Design review of a nanobody against a DUF1844 domain-containing protein

The starting design is a nanobody that sets all three CDR loops against a DUF1844 domain-containing protein from an Acidobacteriota bacterium. Every structure and binding effect described here is computed, not measured.

Target sequence: MADQPQITFTLFVLSLAASAEIHLGSLPPPGSDKPQPPNLKAASHLIEVLAMLKDKTSGNLDEDEERRVDSVLYDLRLRFVEASGGEKRVVEP

Starting design: QVQLVESGGGLVQAGGSLRLSCAASGRTFSLYAMGWFRQAQGKEREFVATILLRYGDTYYTNSVKGRFTISRDDATNTVYLQMNSLKPEDTAIYYCAAKRDPFDFNINPESLYAYWGQGTQVTVSS

The two are predicted to dock like this:
């Protein structure tokens, strides 16, 4: 057991991203094979946490870490818009 | 549920290579990660490598970094372990394992993996 990898910034970011995706309905929760209805408030909160982590780590991330957190935030924000836009895009003249 | 089937084990000389395969079937939609553990005779089962199925990121135990590569084929729900520069210390039963839960911020403890294959023997002779 002495040879176990340590928790990394990217692994932590991806775990939070998975939590956000579960709340967005993009990923089934553990113990279920079906996505749940979106919880946009919880998803928005996790996206804000990730944005705060990016801000607080500015200047301390390597290039791969920075690209990864940027891509995660971009993808989550896109999925958030898609999940919230479904209710507001019901009617098109 | 999920069934995992390993293949590719065998006997190989030190310095040689083997490629292990793990085919997943059943309700694979809910899997977060797939990876490999190994157990040498008389030792506890230890983490080797894992790949995050949704994100593609890979993680390795230190003793195999640079020698082993984990990869996946999304079309066939198959994960591979390419093992190069094999050493006698790599001799073990290799188990494929799958993890559902993303929340624990860790991928090493075997207790986090819900599904397991039967194992395939890898023997590296000196």
């Amino acid at each position: 057991m002495a040879d176990q990898p340590q928790i990394t910034f990217t692994l932590f970011v991806l775990s939070l991203a998975a939590s956000a995706e579960i709340h967005l309905g993009s990923l089934p929760p553990p113990g279920s094979d079906k996505p749940q209805p979106p919880n946009l408030k919880a998803a928005s909160h996790l996206i804000e946490v990730l944005a705060m982590l990016k801000d607080k780590t500015s200047g301390n991330l390597d290039e791969d870490e920075e690209r990864r957190v940027d891509s995660v935030l971009y993808d989550l924000r896109l999925r958030f818009v898609e999940a919230s836009g479904g209710e507001k895009r019901v009617v098109e003249p | 549920q999920v069934q995992l089937v390993e293949s590719g084990g065998g006997l190989v000389q030190a310095g040689g290579s083997l490629r292990l395969s793990c085919a997943a079937s059943g309700r694979t939609f809910s899997l977060y990660a797939m990876g490999w553990f190994r157990q040498a005779q008389g030792k506890e089962r230890e983490f080797v490598a894992t790949i995050l199925l949704r994100y593609g990121d890979t993680y390795y135990t230190n003793s195999v970094k640079g020698r082993f590569t984990i990869s996946r084929d999304d079309a066939t729900n198959t994960v591979y372990l390419q093992m190069n520069s094999l050493k006698p210390e790599d001799t073990a039963i290799y188990y494929c394992a799958a993890k559902r839960d993303p929340f624990d911020f860790n991928i090493n403890p075997e207790s986090l993996y819900a599904y397991w294959g039967q194992g395939t023997q890898v023997t590296v002779s000196s």

Numbering runs sequentially along each chain, not by an antibody scheme. CDR2 and CDR3 cover the target helix spanning Thr10 to Ile22, with CDR2 also reaching target Arg68. CDR1 lies against the target loop from Ser26 to Asp33. Each mutant is built on and compared with the best design so far, called the reference.

1. Flagging Arg100→Leu/Asn106→Lys: predicted to bind more tightly than the starting design. In CDR3, Lys106 rests against target Pro5 and Ile7, whereas asparagine only grazes target Leu11. Position 100 shifts its faint contact from target Gly31 to Pro30. The long lysine chain may add useful nonpolar contact, but neither change is tested alone. Both are carried forward.

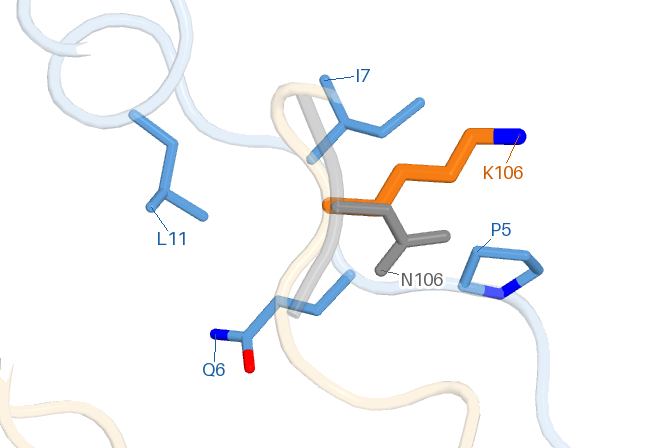
Asn106→Lys, with the old side chain gray, the new one orange, and target Pro5, Gln6, Ile7 and Leu11 blue. Each close-up shows one of several predicted models, with close polar atoms joined by dashes; the text counts only contacts that most of the models share.

2. Here is what Ser30→Asn does to this binder: it leaves predicted affinity about the same. This CDR1 serine skims target Gly31 and Ser32. Asparagine also reaches target Pro29 and Pro30, but just as lightly, and the reference stands.

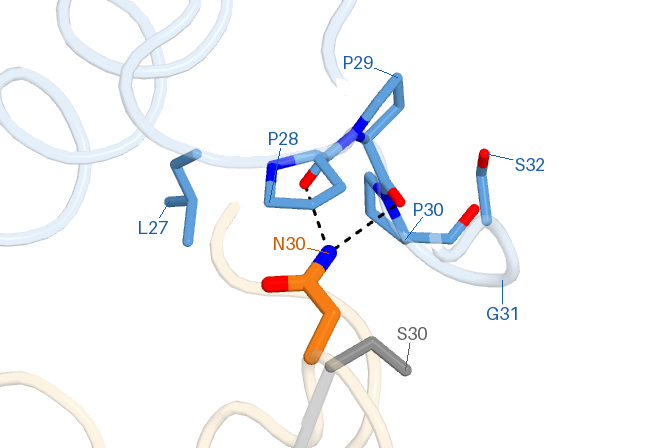
Ser30→Asn beside target Leu27 through Ser32.

3. Against the target, Tyr55→Val makes for a far worse predicted binder. The CDR2 tyrosine lies against target Leu14 and hydrogen-bonds to target Glu21 and the Ala18 backbone, while its own backbone bonds to target Arg68. The mutant cannot be placed reliably, plausibly because valine lacks both the ring's reach and its hydroxyl. Tyr55 stays.

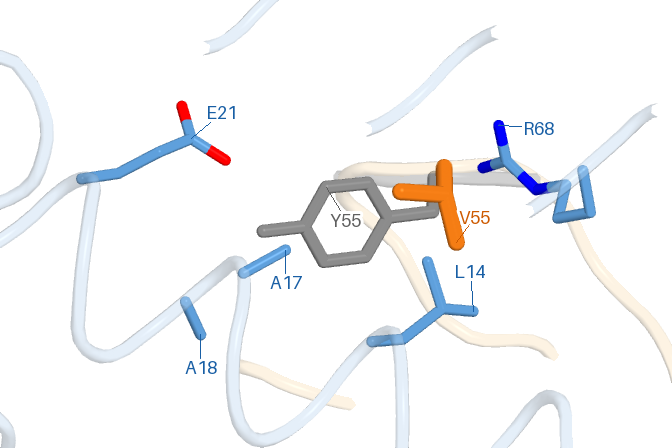
Tyr55→Val laid onto the reference pose, near target Leu14, Ala18, Glu21 and Arg68.

4. Phe29→Pro is flagged as tighter than the reference in prediction. In CDR1, phenylalanine meets target Asp33, whereas proline sits against target Gly31 and Ser32. Binder Ser30 gains contact with target Pro28 and a backbone hydrogen bond to target Ser32, suggesting that the rigid proline shapes CDR1 to fit this loop. Binder Leu100 also settles against target Gly31, though binder Arg54 loses its packing with target Glu21. Pro29 joins the reference.

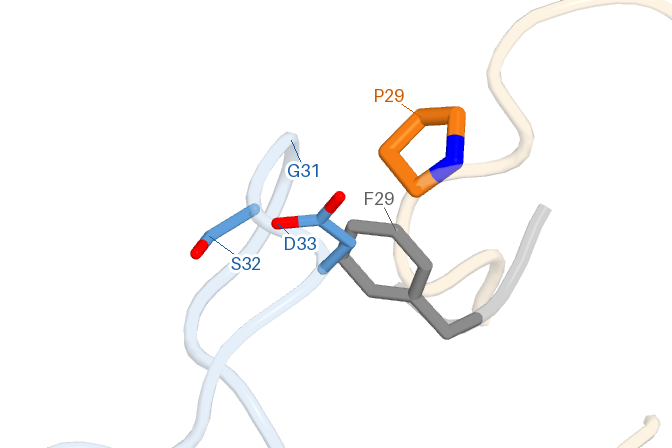
Phe29→Pro, with the old binder laid onto the new pose, near target Gly31, Ser32 and Asp33.

5. What Ser30→Asn does on this background is leave computed affinity essentially unchanged. Asparagine keeps the contacts with target Pro28 and Ser32 and adds a hydrogen bond to the Pro28 backbone, which may merely replace one to water. Ser30 stays.

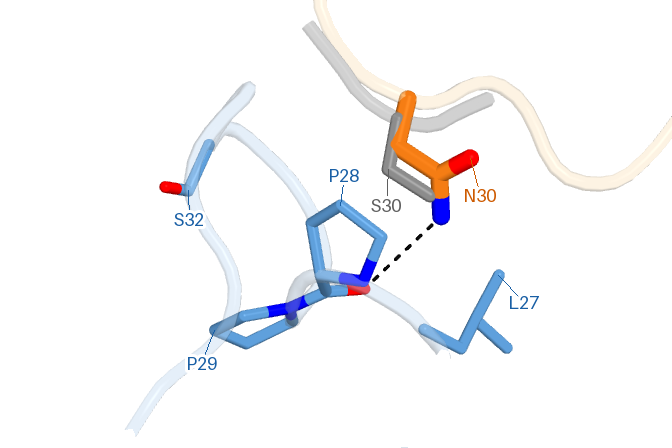
Ser30→Asn with target Leu27, Pro28, Pro29 and Ser32.

6. Ile107→Asp makes for a much poorer binder in the model. The CDR3 isoleucine covers target Leu11, while aspartate only brushes target Gln4. Other contacts rearrange: binder Phe103 leaves target Pro30, and framework Phe47 meets target Asp3 and Gln4. A carboxylate is probably a poor partner for the nonpolar leucine, and the change is dropped.

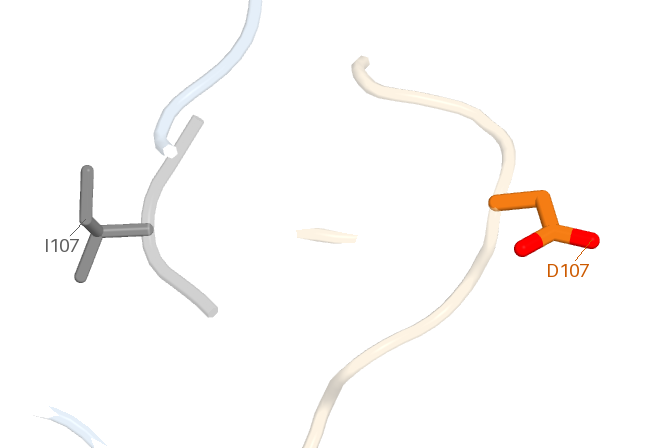
Ile107→Asp, with the old binder laid onto the new pose and no target residue close enough to draw.

7. Flagging Ser30→Asn/Leu112→Thr: expected to bind more loosely than the reference. Asn30 keeps serine's contacts, and neither residue at CDR3 position 112 steadily touches the target. Yet binder Phe103 and Asn108 lose target Pro30 and Gln6, respectively. Since Asn30 alone is neutral, Thr112 is the likely cause, perhaps through altered loop shape. Neither change is kept.

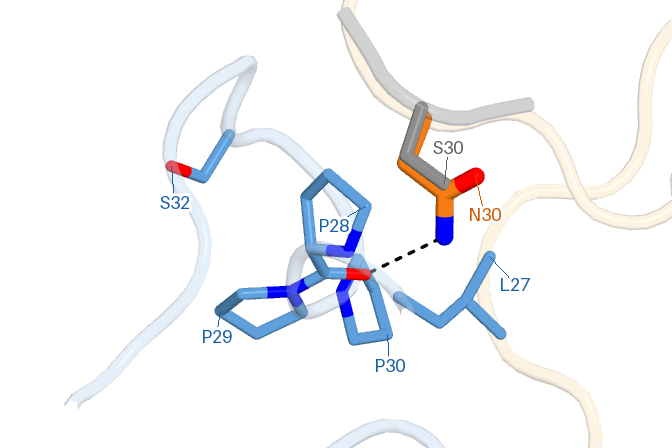
Ser30→Asn near target Leu27, Pro28, Pro29, Pro30 and Ser32.

8. Here is what Leu52→Ile/Phe105→Leu does: it raises predicted affinity. CDR2 position 52 stays against target Leu14, while CDR3 position 105 keeps target Phe12 and trades Ser15 for the nonpolar Ile7. Binder Tyr55 gains packing and a hydrogen bond at target Ala17, and binder Ser30 bonds to the target Pro28 backbone. The pair may seat the helix more snugly, though their shares cannot be separated. Both enter the reference.

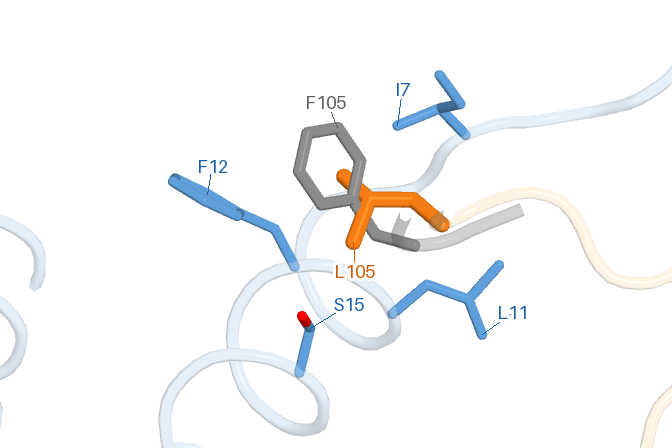
Phe105→Leu among target Ile7, Leu11, Phe12 and Ser15.

9. Against the target, Tyr32→Gln/Leu105→Phe gives a far weaker modelled binder. Tyr32 in CDR1 lightly touches target Leu11, Leu14, Ser15 and Ala18, whereas glutamine holds no lasting contact. Phe105 keeps target Ile7 and Phe12 and adds Ser15, but binder Tyr55 loses its bond to target Ala17 and its packing with Ala18. Either change could contribute, and both are dropped.

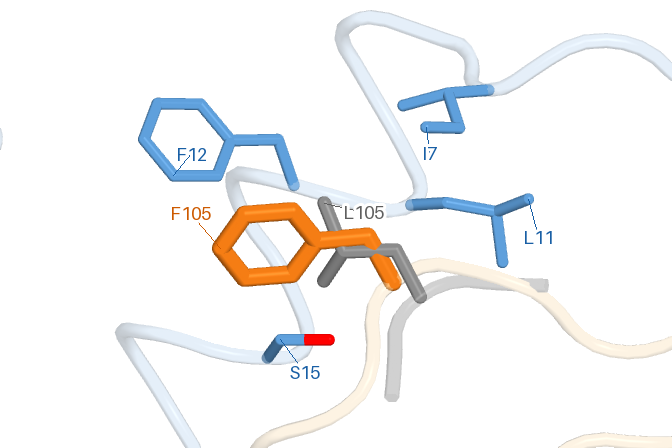
Leu105→Phe among target Ile7, Leu11, Phe12 and Ser15.

10. Ser30→Asn/Pro109→Ser is flagged as probably indistinguishable from the reference in predicted binding. Asn30 adds a backbone hydrogen bond with target Gly31, to no evident benefit. CDR3 position 109 has no stable target partner as either residue. The reference stands.

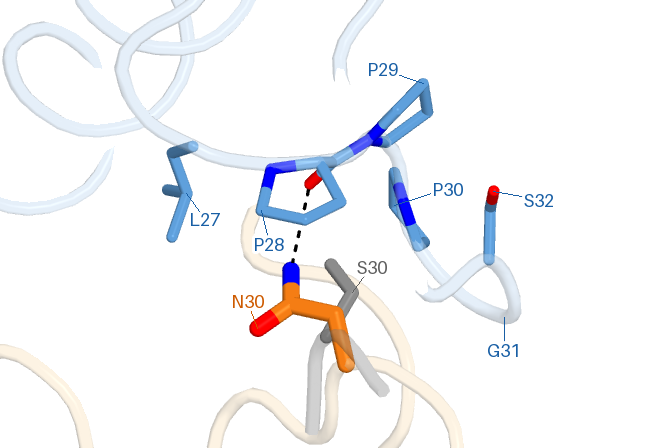
Ser30→Asn alongside target Leu27 through Ser32.

11. What Tyr32→Val does is lower computed affinity sharply. Valine gives up tyrosine's light contacts with the target helix. Nearby, binder Pro29 loses its contact with target Ser32, and binder Ser30 lets go of target Pro28. The large ring may brace CDR1 in a way neither valine nor glutamine can. Tyr32 stays.

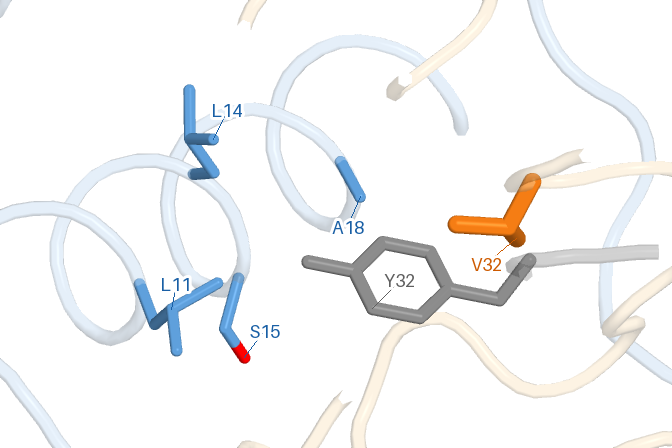
Tyr32→Val facing target Leu11, Leu14, Ser15 and Ala18.

12. Tyr55→Glu makes for a far worse binder in prediction. Tyrosine here lies across target Leu14, Ala17 and Ala18 and bonds to target Glu21; the mutant has no dependable pose. Glutamate might repel Glu21, but uncharged valine also fails, so loss of the ring and its hydroxyl is the likelier shared cause. The change is dropped.

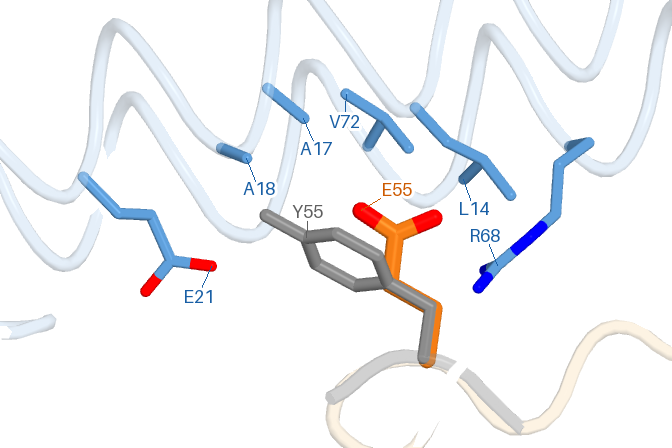
Tyr55→Glu laid onto the reference pose, near target Leu14, Ala17, Ala18, Glu21 and Arg68.

13. Flagging Ser30→Asn: predicted to bind much like the reference. Asparagine adds contact with target Leu27 and a backbone bond with target Gly31. Serine already engages target Pro28 and Ser32, which appears sufficient, and it stays.

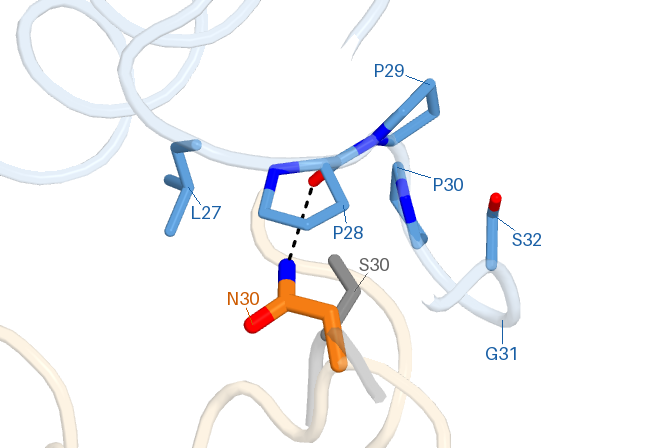
Ser30→Asn next to target Leu27 through Ser32.

14. Here is what Pro109→Ser does alone: it keeps expected affinity about level. Neither residue steadily engages the target. Binder Ser30 loses its bond to target Pro28 and binder Phe103 its contact with target Ser19, apparently at little cost. The reference is unchanged.

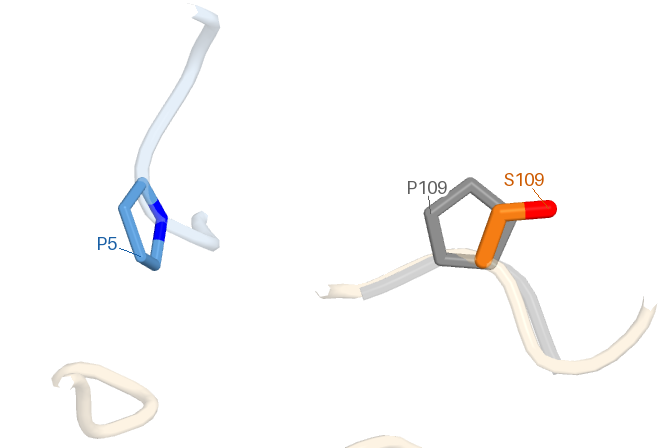
Pro109→Ser with target Pro5.

15. Against the target, Ile52→Asp makes for a much worse predicted binder. Isoleucine presses against target Leu14, and no trustworthy placement emerges with aspartate. Leucine and isoleucine both serve here, so burying a charge against this nonpolar patch is the probable penalty. Ile52 stays.

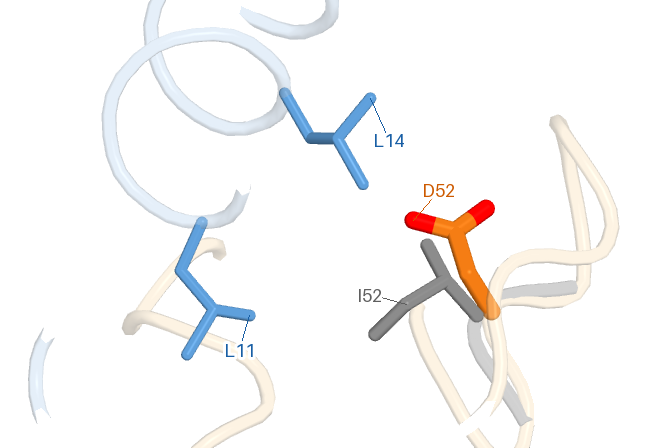
Ile52→Asp laid onto the reference pose, near target Leu11 and Leu14.

16. Ser30→Asn/Lys99→Leu is flagged as far looser than the reference in the model. The mutant finds no reliable pose. Asn30 alone is neutral, which points to the loss of Lys99 in CDR3. That lysine makes no consistent target contact, so the contacts do not explain the result; it may support the loop internally. Neither change is kept.

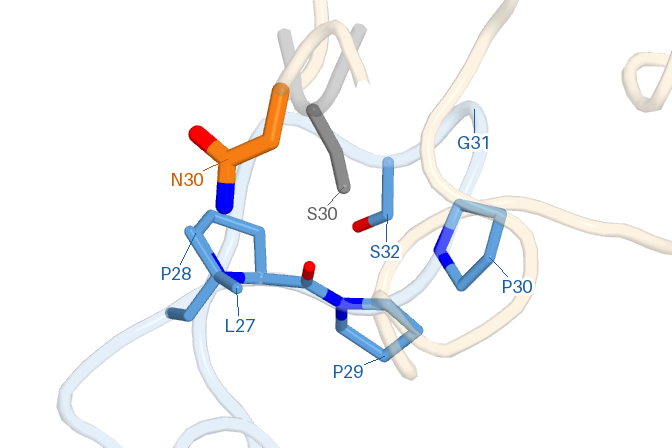
Ser30→Asn laid onto the reference pose, beside target Leu27 through Ser32.

17. What Tyr59→Glu/Lys106→Glu does is lower predicted affinity. In CDR2, Glu59 retains tyrosine's contact with target Leu11 and adds a hydrogen bond to target Gln6. In CDR3, Glu106 keeps target Pro5 but loses Ile7. Carboxylates may suit this largely nonpolar surface poorly, though neither change is isolated. Both are dropped.

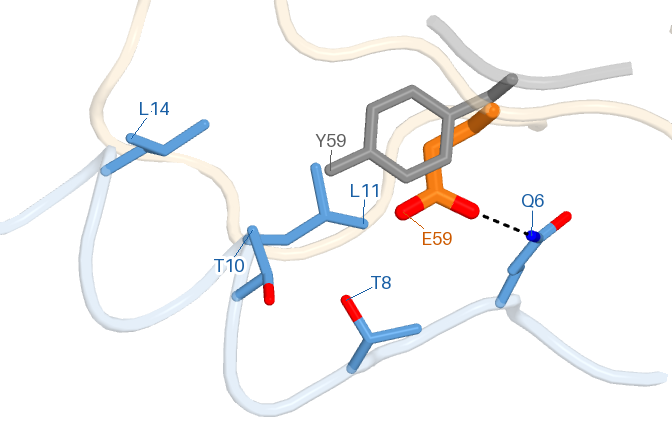
Tyr59→Glu near target Gln6, Thr8, Thr10, Leu11 and Leu14.

18. Against the target, Ser30→Asn/Ile107→Val makes for an essentially unchanged binder in prediction. Asn30 again adds a backbone bond with target Gly31, while binder Tyr55 loses its bond to target Ala17. Valine still covers target Leu11, unlike aspartate, suggesting that nonpolar character matters more here than exact size. The reference stands.

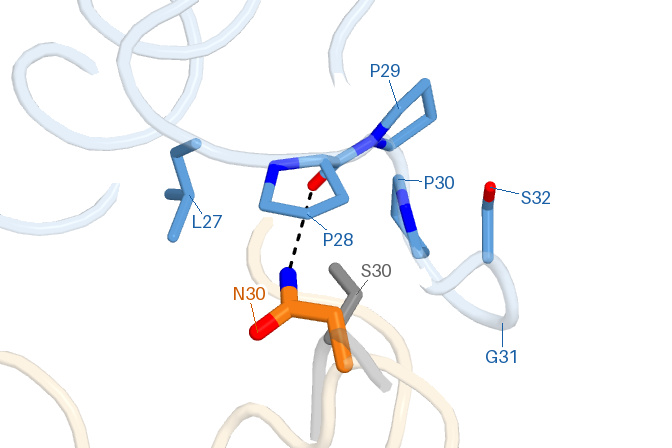
Ser30→Asn with target Leu27 through Ser32.

The best design overall carries Phe29→Pro/Leu52→Ile/Arg100→Leu/Phe105→Leu/Asn106→Lys. It is predicted to bind far better than the starting design, and its interface is modelled with confidence.

Final design: QVQLVESGGGLVQAGGSLRLSCAASGRTPSLYAMGWFRQAQGKEREFVATIILRYGDTYYTNSVKGRFTISRDDATNTVYLQMNSLKPEDTAIYYCAAKLDPFDLKINPESLYAYWGQGTQVTVSS

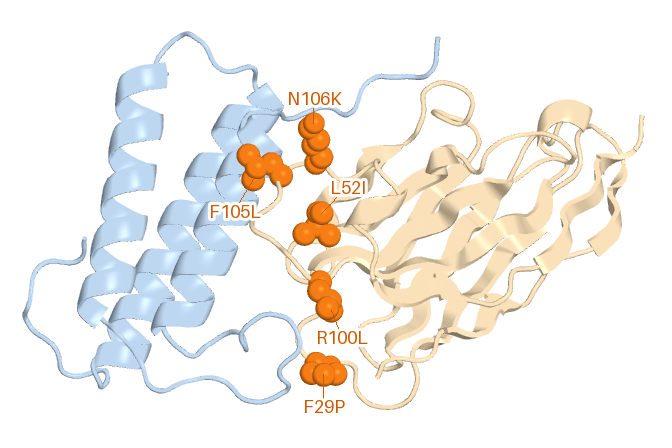
The whole final complex, with the target pale blue, the binder pale orange and side chains that differ from the start as orange spheres.

The predictions favor nonpolar cover along the target helix: an aliphatic residue at binder position 52 for target Leu14, isoleucine or valine at 107 for target Leu11, and tyrosine at 55 to span target Leu14, Ala17 and Ala18 while bonding to Glu21. Binder Arg54 and Asp57 form salt bridges with target Glu21 and Arg68, and binder Pro102 and Phe103 touch both helix and loop, although none of these is varied.

Toward the target's N-terminus, the favored design places Leu105 against target Ile7 and Phe12, and Lys106 against target Pro5 and Ile7, each supported only by paired changes. At the target's Pro28 to Ser32 loop, the predictions prefer proline at binder position 29 and accept serine or asparagine at 30.

They also favor keeping binder Tyr32, and probably Lys99 and Leu112, despite little or no direct contact. They disfavor aspartate at binder positions 52 or 107, valine or glutamate at 55, and glutamates at 59 and 106 together.